User: The target is a DUF306 domain-containing protein from Aeromicrobium: MVVALVVGTALAVGGCQGGSSHPAPSASSSPPTAHDATRAEVVGLWTAGRSSSRLPVQVELRADGGVSGSDGCNSFSGRRWSLDGDRVRLRGAPLTSLVACSTVPGQWLSESSSFRVEEGRLVALDRRHEPLGSLSRTSS

The starting design is a 67-residue minibinder: SDFEKIKKYYKSKGINLGPGFKYVYEEVKKENPGKSPKEIYELFYKRLEKNTPPEQLEILKEFIELQ

Predicted starting complex, target first:
């Protein structure tokens, strides 16, 4: 389902073909396809999986503004999220468990400062807004 | 940085420290301005003592003794 939220698009997006090279990012500094993110688009549980790691790689953006999750090795909580244009900003100091693992597949998630919302995916970003990894909704 | 030396030592043992360890390390530094790196390592060890598996604490103890 193309999120109607991409809407402006949908409207008709589908353009005839829809899929192509989606998403042609356009004017990007405040992109139209990257409409402002909404709470409905972001609230929920997002995962990048759990191969052989101790914990899954996932984040929950709670309706009350809380953030919790795990990076494959340790859980984290204590930060809060808010919407900032097409992005989700994380604020606050994390509380984490303290286990050292041989594998930490989601370390990029623990080190993310924001996310960008893209049609049902949550793309984690570093401080320079470069992509670090992505997550999908678990109830997709 | 002085925390990165710890990370490298753990990595030499095949173990990666998650970001939470750095967060705790920085709290210890902030609470103890003016202490030498080795003093901070010892305080970090103490902070972790109750909440970190003993096997992992031993790796930190080894690191500190090499400093």
């Amino acid at each position: 389902m193309v999120v109607a939220l991409v809407v402006g698009t949908a409207l008709a997006v589908g353009g005839c073909q829809g899929g192509s090279s989606h998403p042609a990012p356009s004017a990007s500094s405040s992109p139209p396809t990257a409409h402002d993110a909404t709470r409905a688009e972001v609230v929920g549980l997002w995962t990048a999986g759990r191969s052989s790691s101790r914990l899954p790689v996932q984040v929950e953006l709670r309706a009350d503004g809380g953030v919790s999750g795990s990076d494959g090795c340790n859980s984290f909580s204590g930060r809060r999220w808010s919407l900032d244009g097409d992005r989700v900003r994380l604020r606050g100091a994390p509380l984490t468990s303290l286990v050292a693992c041989s594998t930490v597949p989601g370390q990029w998630l623990s080190e993310s400062s924001s996310f960008r919302v893209e049609e049902g995916r949550l793309v984690a970003l570093d401080r320079r807004h470069e992509p670090l990894g992505s997550l999908s909704r678990t109830s997709s | 940085s002085d925390f990165e030396k710890i990370k490298k030592y753990y990595k030499s043992k095949g173990i990666n420290l998650g970001p939470g360890f750095k967060y705790v390390y920085e709290e210890v530094k902030k609470e103890n301005p003016g202490k030498s790196p080795k003093e901070i390592y010892e305080l970090f060890y103490k902070r972790l003592e109750k909440n970190t598996p003993p096997e992992q604490l031993e790796i930190l103890k080894e690191f500190i003794e090499l400093q």

How does it sit on the target?

Model: It has no reliably predicted position there. All structures and binding effects discussed here come from computation, not from laboratory measurement.

User: What does T to S at position 52 of the binder do?

Model: T52 lies in a loop, with no contacts that can be assigned. Predicted binding is improved, and this design becomes the current lead. S52 just grazes the target's L98. Serine keeps the hydroxyl and drops a methyl group, which may ease the loop's approach.

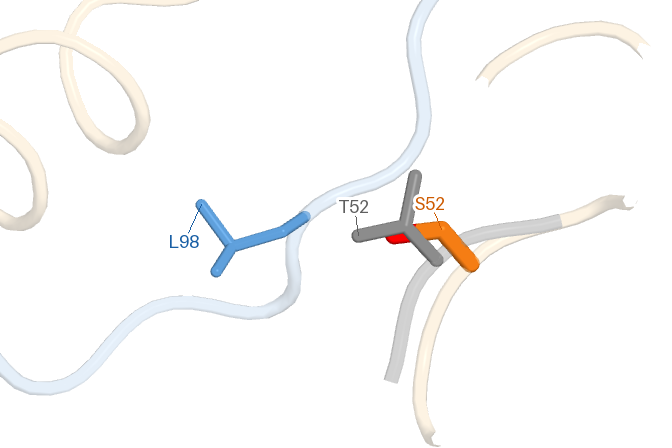
T to S at position 52 beside L98, with the old side chain gray, the new one orange and target residues blue. Throughout, dashed lines are the polar contacts of just the one model drawn; the text follows the consensus of the predictions, so the two can differ.

User: What about L to V at position 17, Y to E at position 23 and L to N at position 48?

Model: Loop residue L17 brushes the target's A100, Y23 in helix 2 rests on its A93 and P94, and L48 in helix 3 lies against its L98. The design comes out far behind in the prediction, with no dependable pose. Losing nonpolar surface is a plausible cause, but the mutations cannot be judged separately.

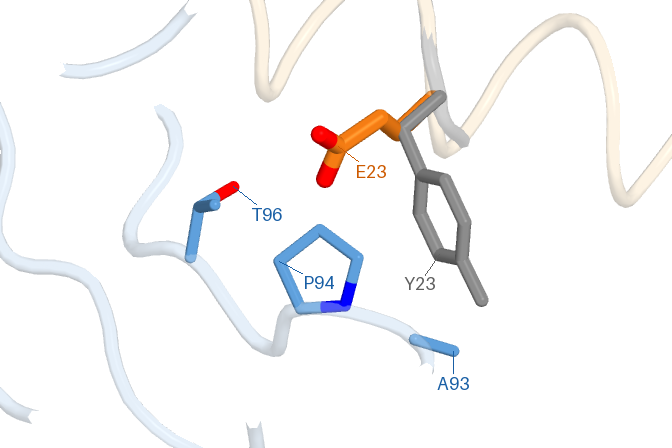
Y to E at position 23, overlaid on the earlier pose, with target A93, P94 and T96.

User: And G to H at position 20, F to V at position 21 and Y to V at position 23?

Model: All are in helix 2. G20 skims the target's T96 and L98, F21 covers L98, V99 and A100, and Y23 meets A93 and P94. This design underperforms badly in silico and has no settled placement. Added bulk at 20 or the loss of two aromatic rings could be responsible.

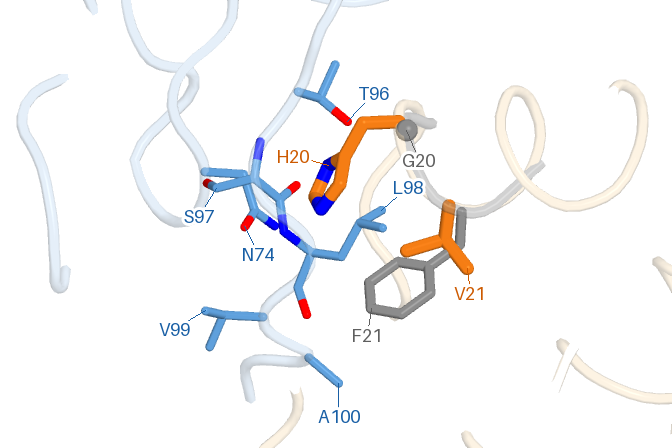
G to H at position 20 and F to V at position 21, overlaid on the earlier pose, with target T96 through A100.

User: How does F to Y at position 21 fare?

Model: F21 lies across the target's L98, V99 and A100. The modelled interaction gets weaker, and the pose becomes uncertain. Tyrosine adds a hydroxyl, which may lack a hydrogen-bond partner in this setting.

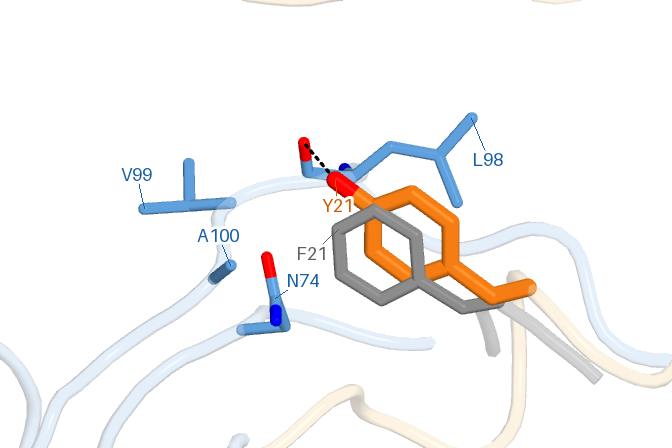
F to Y at position 21, with target N74, L98, V99 and A100.

User: What happens with I to L at position 15?

Model: I15, in a loop, rests on the target's A100. The design is far superior by the score and becomes the current lead. L15 reaches both A100 and C101. The binder's N16 and S52 gain hydrogen bonds to the target backbone at C101 and L98 respectively, and P53 settles on V99. Meanwhile P19 leaves the target's Q107, F21 leaves A100, and Q56 loses its bond to the L98 backbone. Leucine branches farther from the main chain, which probably lets the interface seat differently.

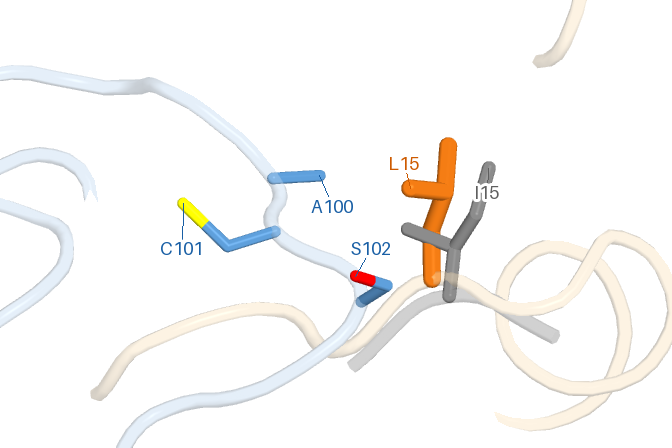
I to L at position 15, with target A100, C101 and S102.

User: And L to Q at position 48?

Model: L48 sits against the target's L98. Predicted binding is sharply reduced. Q48 hardly reaches L98, and the binder's N16 loses its bond to the C101 backbone. A polar amide seems a poor replacement in a leucine-to-leucine contact.

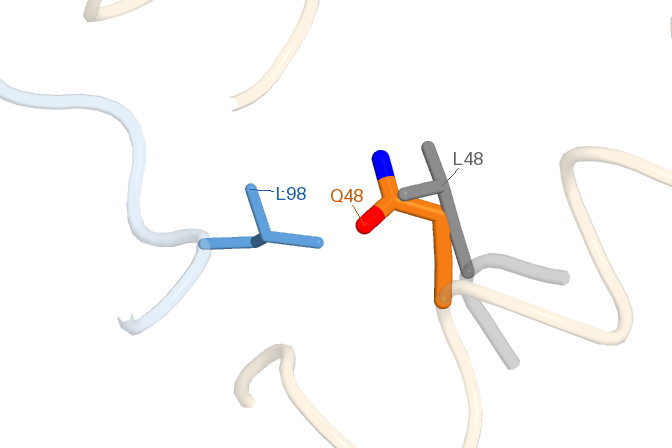
L to Q at position 48, with target L98.

User: What of L to F at position 15, Y to L at position 23 and P to L at position 53?

Model: L15 contacts the target's A100 and C101, Y23 now only grazes A93 and P94, and loop residue P53 rests on V99. The design is far inferior by the score. F15 keeps the same partners and L23 meets P94, but L53 has no lasting contact, while the binder's Q56 picks up V99. The change at 53 may contribute, though no mutation is isolated.

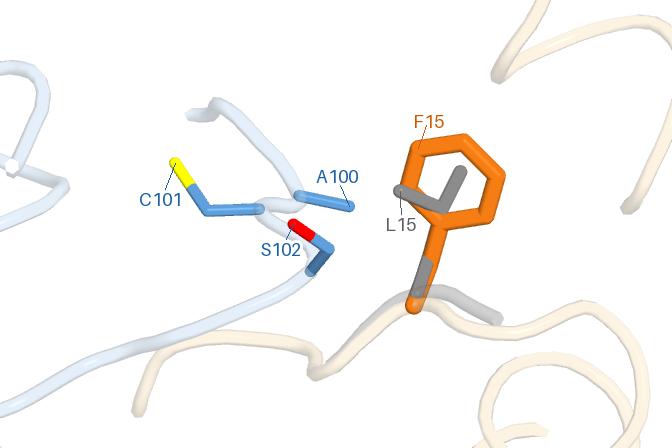
L to F at position 15, with target A100, C101 and S102.

User: How about P to V at position 53?

Model: P53 leans on the target's V99. Predicted binding is essentially unchanged, so the current lead stays. V53 makes the same contact, suggesting that a compact nonpolar side chain is enough.

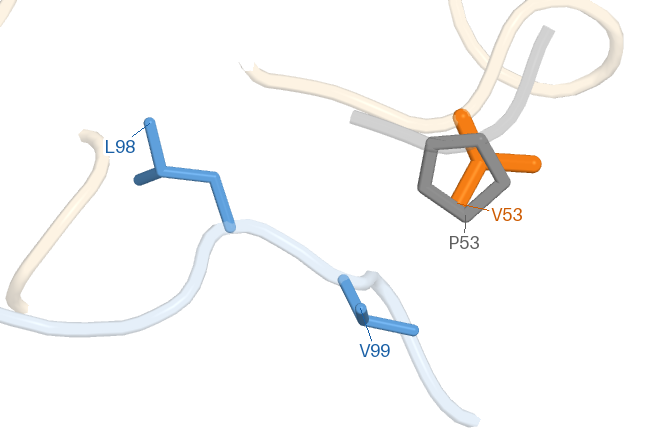
P to V at position 53, with target L98 and V99.

User: What does Q to M at position 56 do?

Model: Q56, in helix 4, lies against the target's A100 and hydrogen-bonds to its backbone. The modelled interaction gets much weaker. M56 only brushes L98 and A100, and the binder also loses the S52 bond to L98 and the P53 contact with V99. Methionine cannot replace the amide's hydrogen bond, which likely steadies these neighbors too.

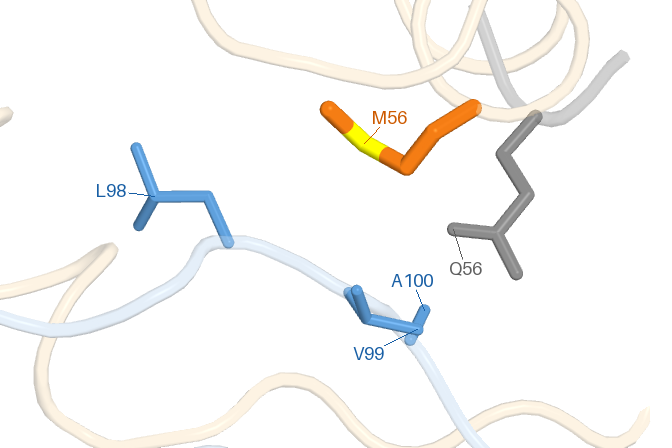
Q to M at position 56, with target L98, V99 and A100.

User: And L to E at position 15, L to I at position 17 and P to L at position 19?

Model: L15 covers the target's A100 and C101, L17 skims A100, and P19 in helix 2 rests on S110. The design falls far behind in the prediction. E15 trades its packing for a hydrogen bond to the S102 backbone, I17 still skims A100, and L19 scarcely meets S110. A charge at a nonpolar contact is a likely cost, but the other mutations may share responsibility.

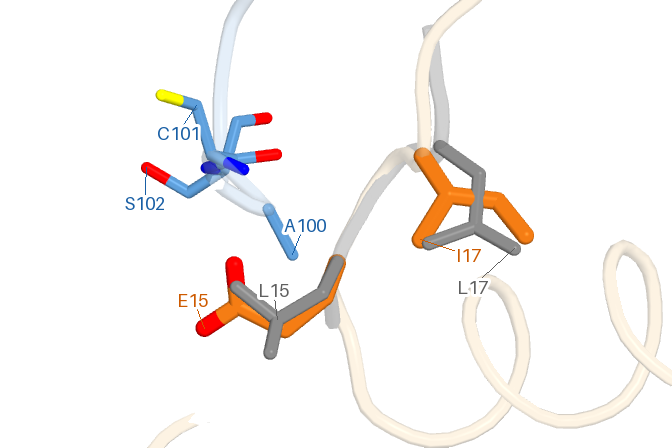
L to E at position 15 and L to I at position 17, with target A100, C101 and S102.

User: What about L to H at position 17?

Model: L17 makes only glancing contact with the target's A100. The design underperforms in silico. H17 touches A100 just as lightly, so the contacts leave the drop unexplained.

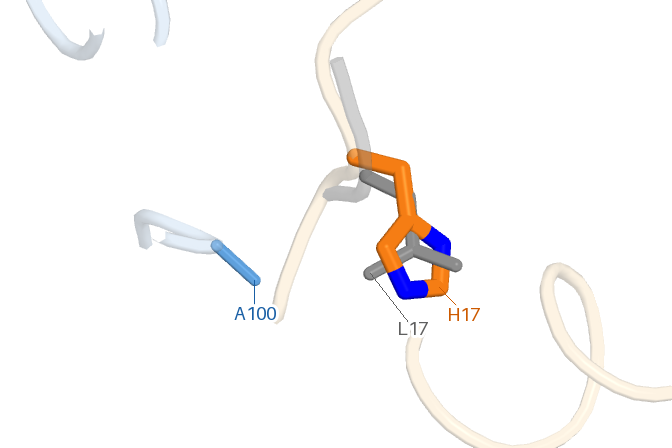
L to H at position 17, with the old binder overlaid on the new pose, beside target A100.

User: How does P to Q at position 19 do?

Model: P19 sits on S110, in a target helix. The design comes out about level in the prediction and is not carried forward. Q19 keeps S110 and adds packing and a hydrogen bond with E111. Such a bond may do little more than replace one to water.

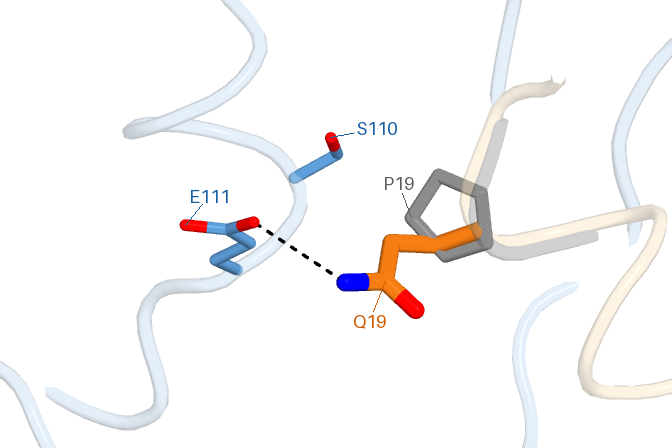
P to Q at position 19, with target S110 and E111.

User: And G to N at position 20?

Model: G20 lightly touches the target's T96 and L98. Predicted binding is reduced. N20 presses on both and bonds to the S97 backbone, while the binder's P19 gains E111 and F21 regains A100. However, N16 loses its bond to C101. The added side chain may shift the binder, outweighing the new contacts.

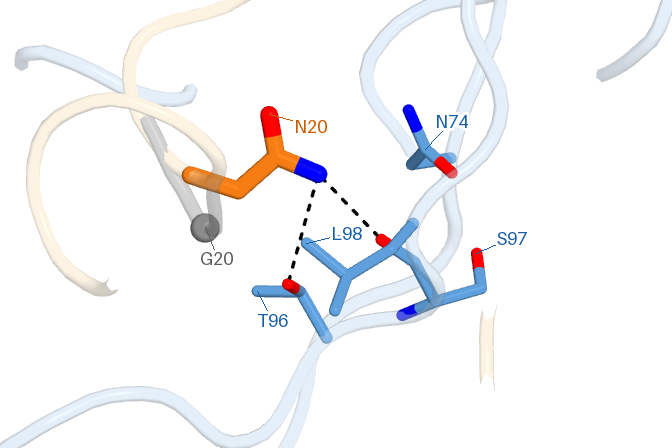
G to N at position 20, with target N74, T96, S97 and L98.

User: What happens with Y to R at position 10?

Model: Y10, in helix 1, lies against the target's A100. The design is markedly inferior by the score, with no trustworthy pose. A flexible, charged arginine probably cannot cover alanine as the flat ring does.

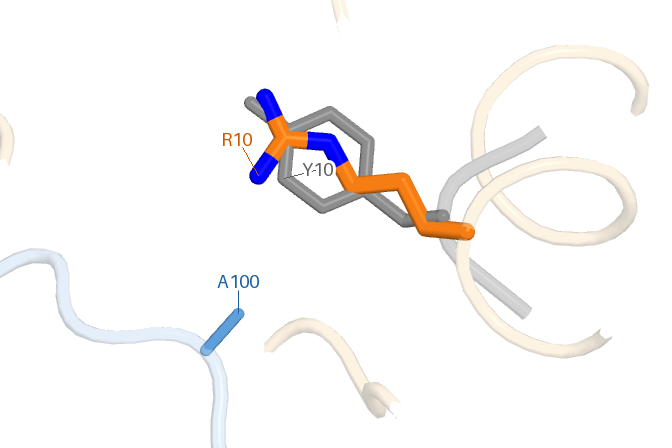
Y to R at position 10, with target A100.

User: What about F to G at position 21?

Model: F21 rests on the target's L98 and V99. The modelled interaction becomes far weaker, and no clear placement remains. Glycine removes the whole ring and tends to loosen helices, and either effect could matter.

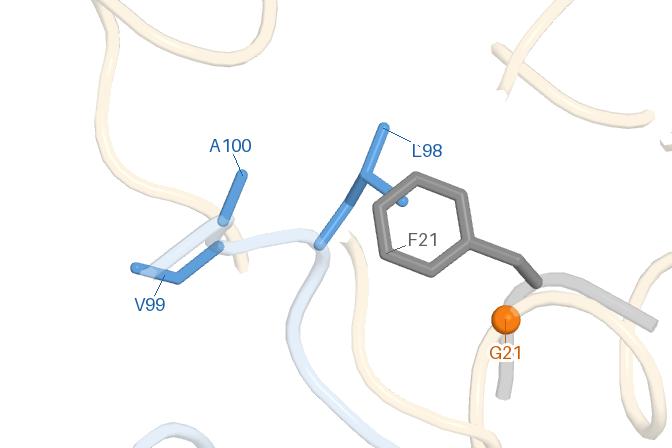
F to G at position 21, with target L98, V99 and A100.

User: And L to T at position 15?

Model: L15 nestles against the target's A100 and C101. Predicted binding is greatly reduced. T15 keeps both partners, but the binder's Q56 takes over the L98 backbone bond from S52 and the V99 contact from P53. Like isoleucine, threonine branches near the main chain, and both go with that Q56 bond, suggesting that shape here sets how the binder seats.

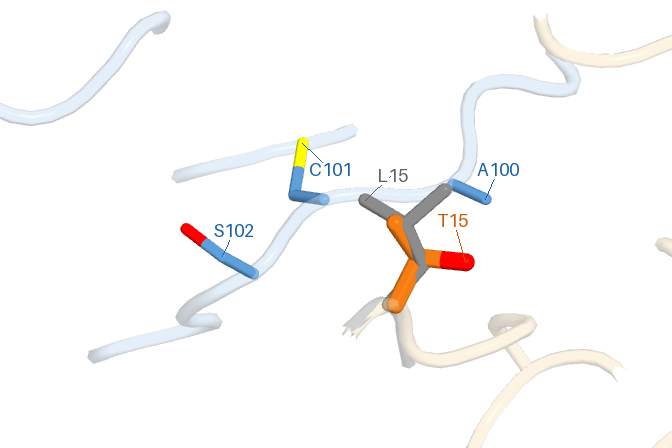
L to T at position 15, with target A100, C101 and S102.

User: What about F to Y at position 21, Y to Q at position 23 and N to K at position 51?

Model: F21 lies on the target's L98 and V99, Y23 grazes A93 and P94, and loop residue N51 brushes L98. The design outperforms the current lead in silico and replaces it. Y21 keeps the packing and hydrogen-bonds to the backbone of L98, V99 and A100. Q23 bonds to the P94 backbone, and K51 lies against L98. Tyrosine alone was unfavorable earlier, so its hydroxyl may need L15 or these companion mutations to find partners. The gain belongs to the set.

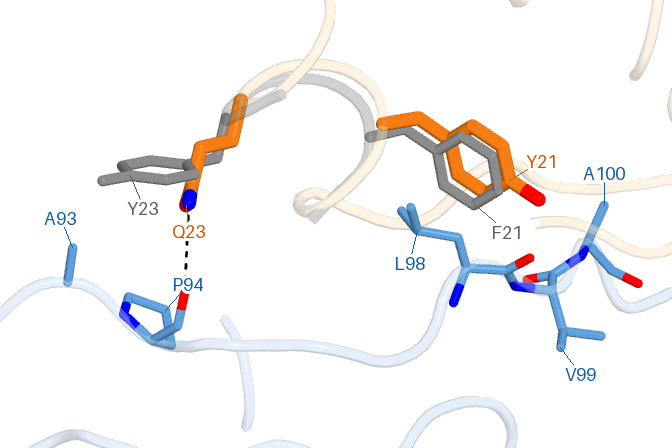
F to Y at position 21 and Y to Q at position 23, with target A93, P94, L98, V99 and A100.

User: How does Y to W at position 21 fare?

Model: Y21 covers the target's L98 and V99 and bonds to the backbone from L98 to A100. Predicted binding is about the same, so tyrosine stays. W21 lies across all three residues but bonds only to the V99 backbone. Broader packing may offset the lost bonds.

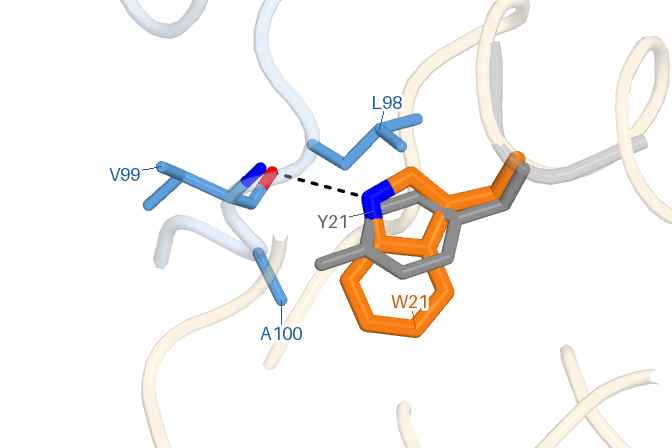
Y to W at position 21, with target L98, V99 and A100.

User: And G to A at position 20?

Model: G20 just skims the target's T96 and L98. The design comes out far behind in the prediction and has no reliable pose. As with asparagine, this suggests that the spot needs glycine's small size or backbone freedom.

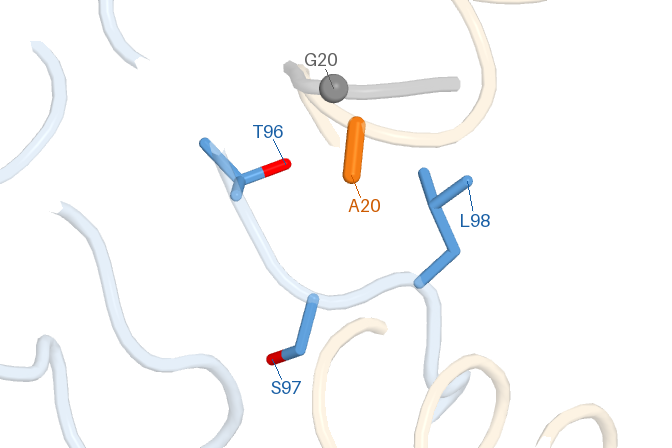
G to A at position 20, overlaid on the earlier pose, with target T96, S97 and L98.

User: Which design is best overall?

Model: The one carrying L15, Y21, Q23, K51 and S52 is far superior to the start by the score, with a confidently predicted interface: SDFEKIKKYYKSKGLNLGPGYKQVYEEVKKENPGKSPKEIYELFYKRLEKKSPPEQLEILKEFIELQ

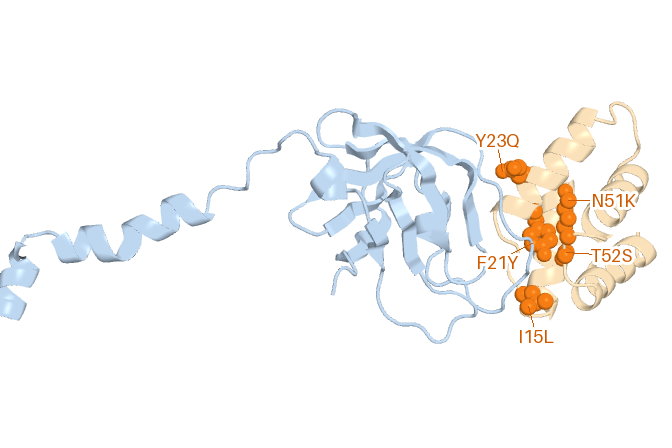
The final complex, with the target pale blue, the binder pale orange and side chains that differ from the start as orange spheres.

User: What does this target want from a binder?

Model: The predictions favor covering the nonpolar side chains of its loop from P94 to S102 while hydrogen-bonding to that loop's backbone. On the binder, Y10 and L15 cover the target's A100, with L15 also reaching C101. V24 and K51 meet L98, and proline or valine at 53 meets V99. Position 21 favors a large aromatic ring, with tyrosine and tryptophan comparable in the final setting. Polar N16, Q23, S52 and Q56 supply further bonds to the target backbone.

The predictions disfavor a side chain at binder position 20, threonine or isoleucine at 15, arginine at 10, histidine at 17, glycine at 21, glutamine at 48 and methionine at 56. Extra contacts alone, as with Q19 and N20, do not ensure stronger predicted binding.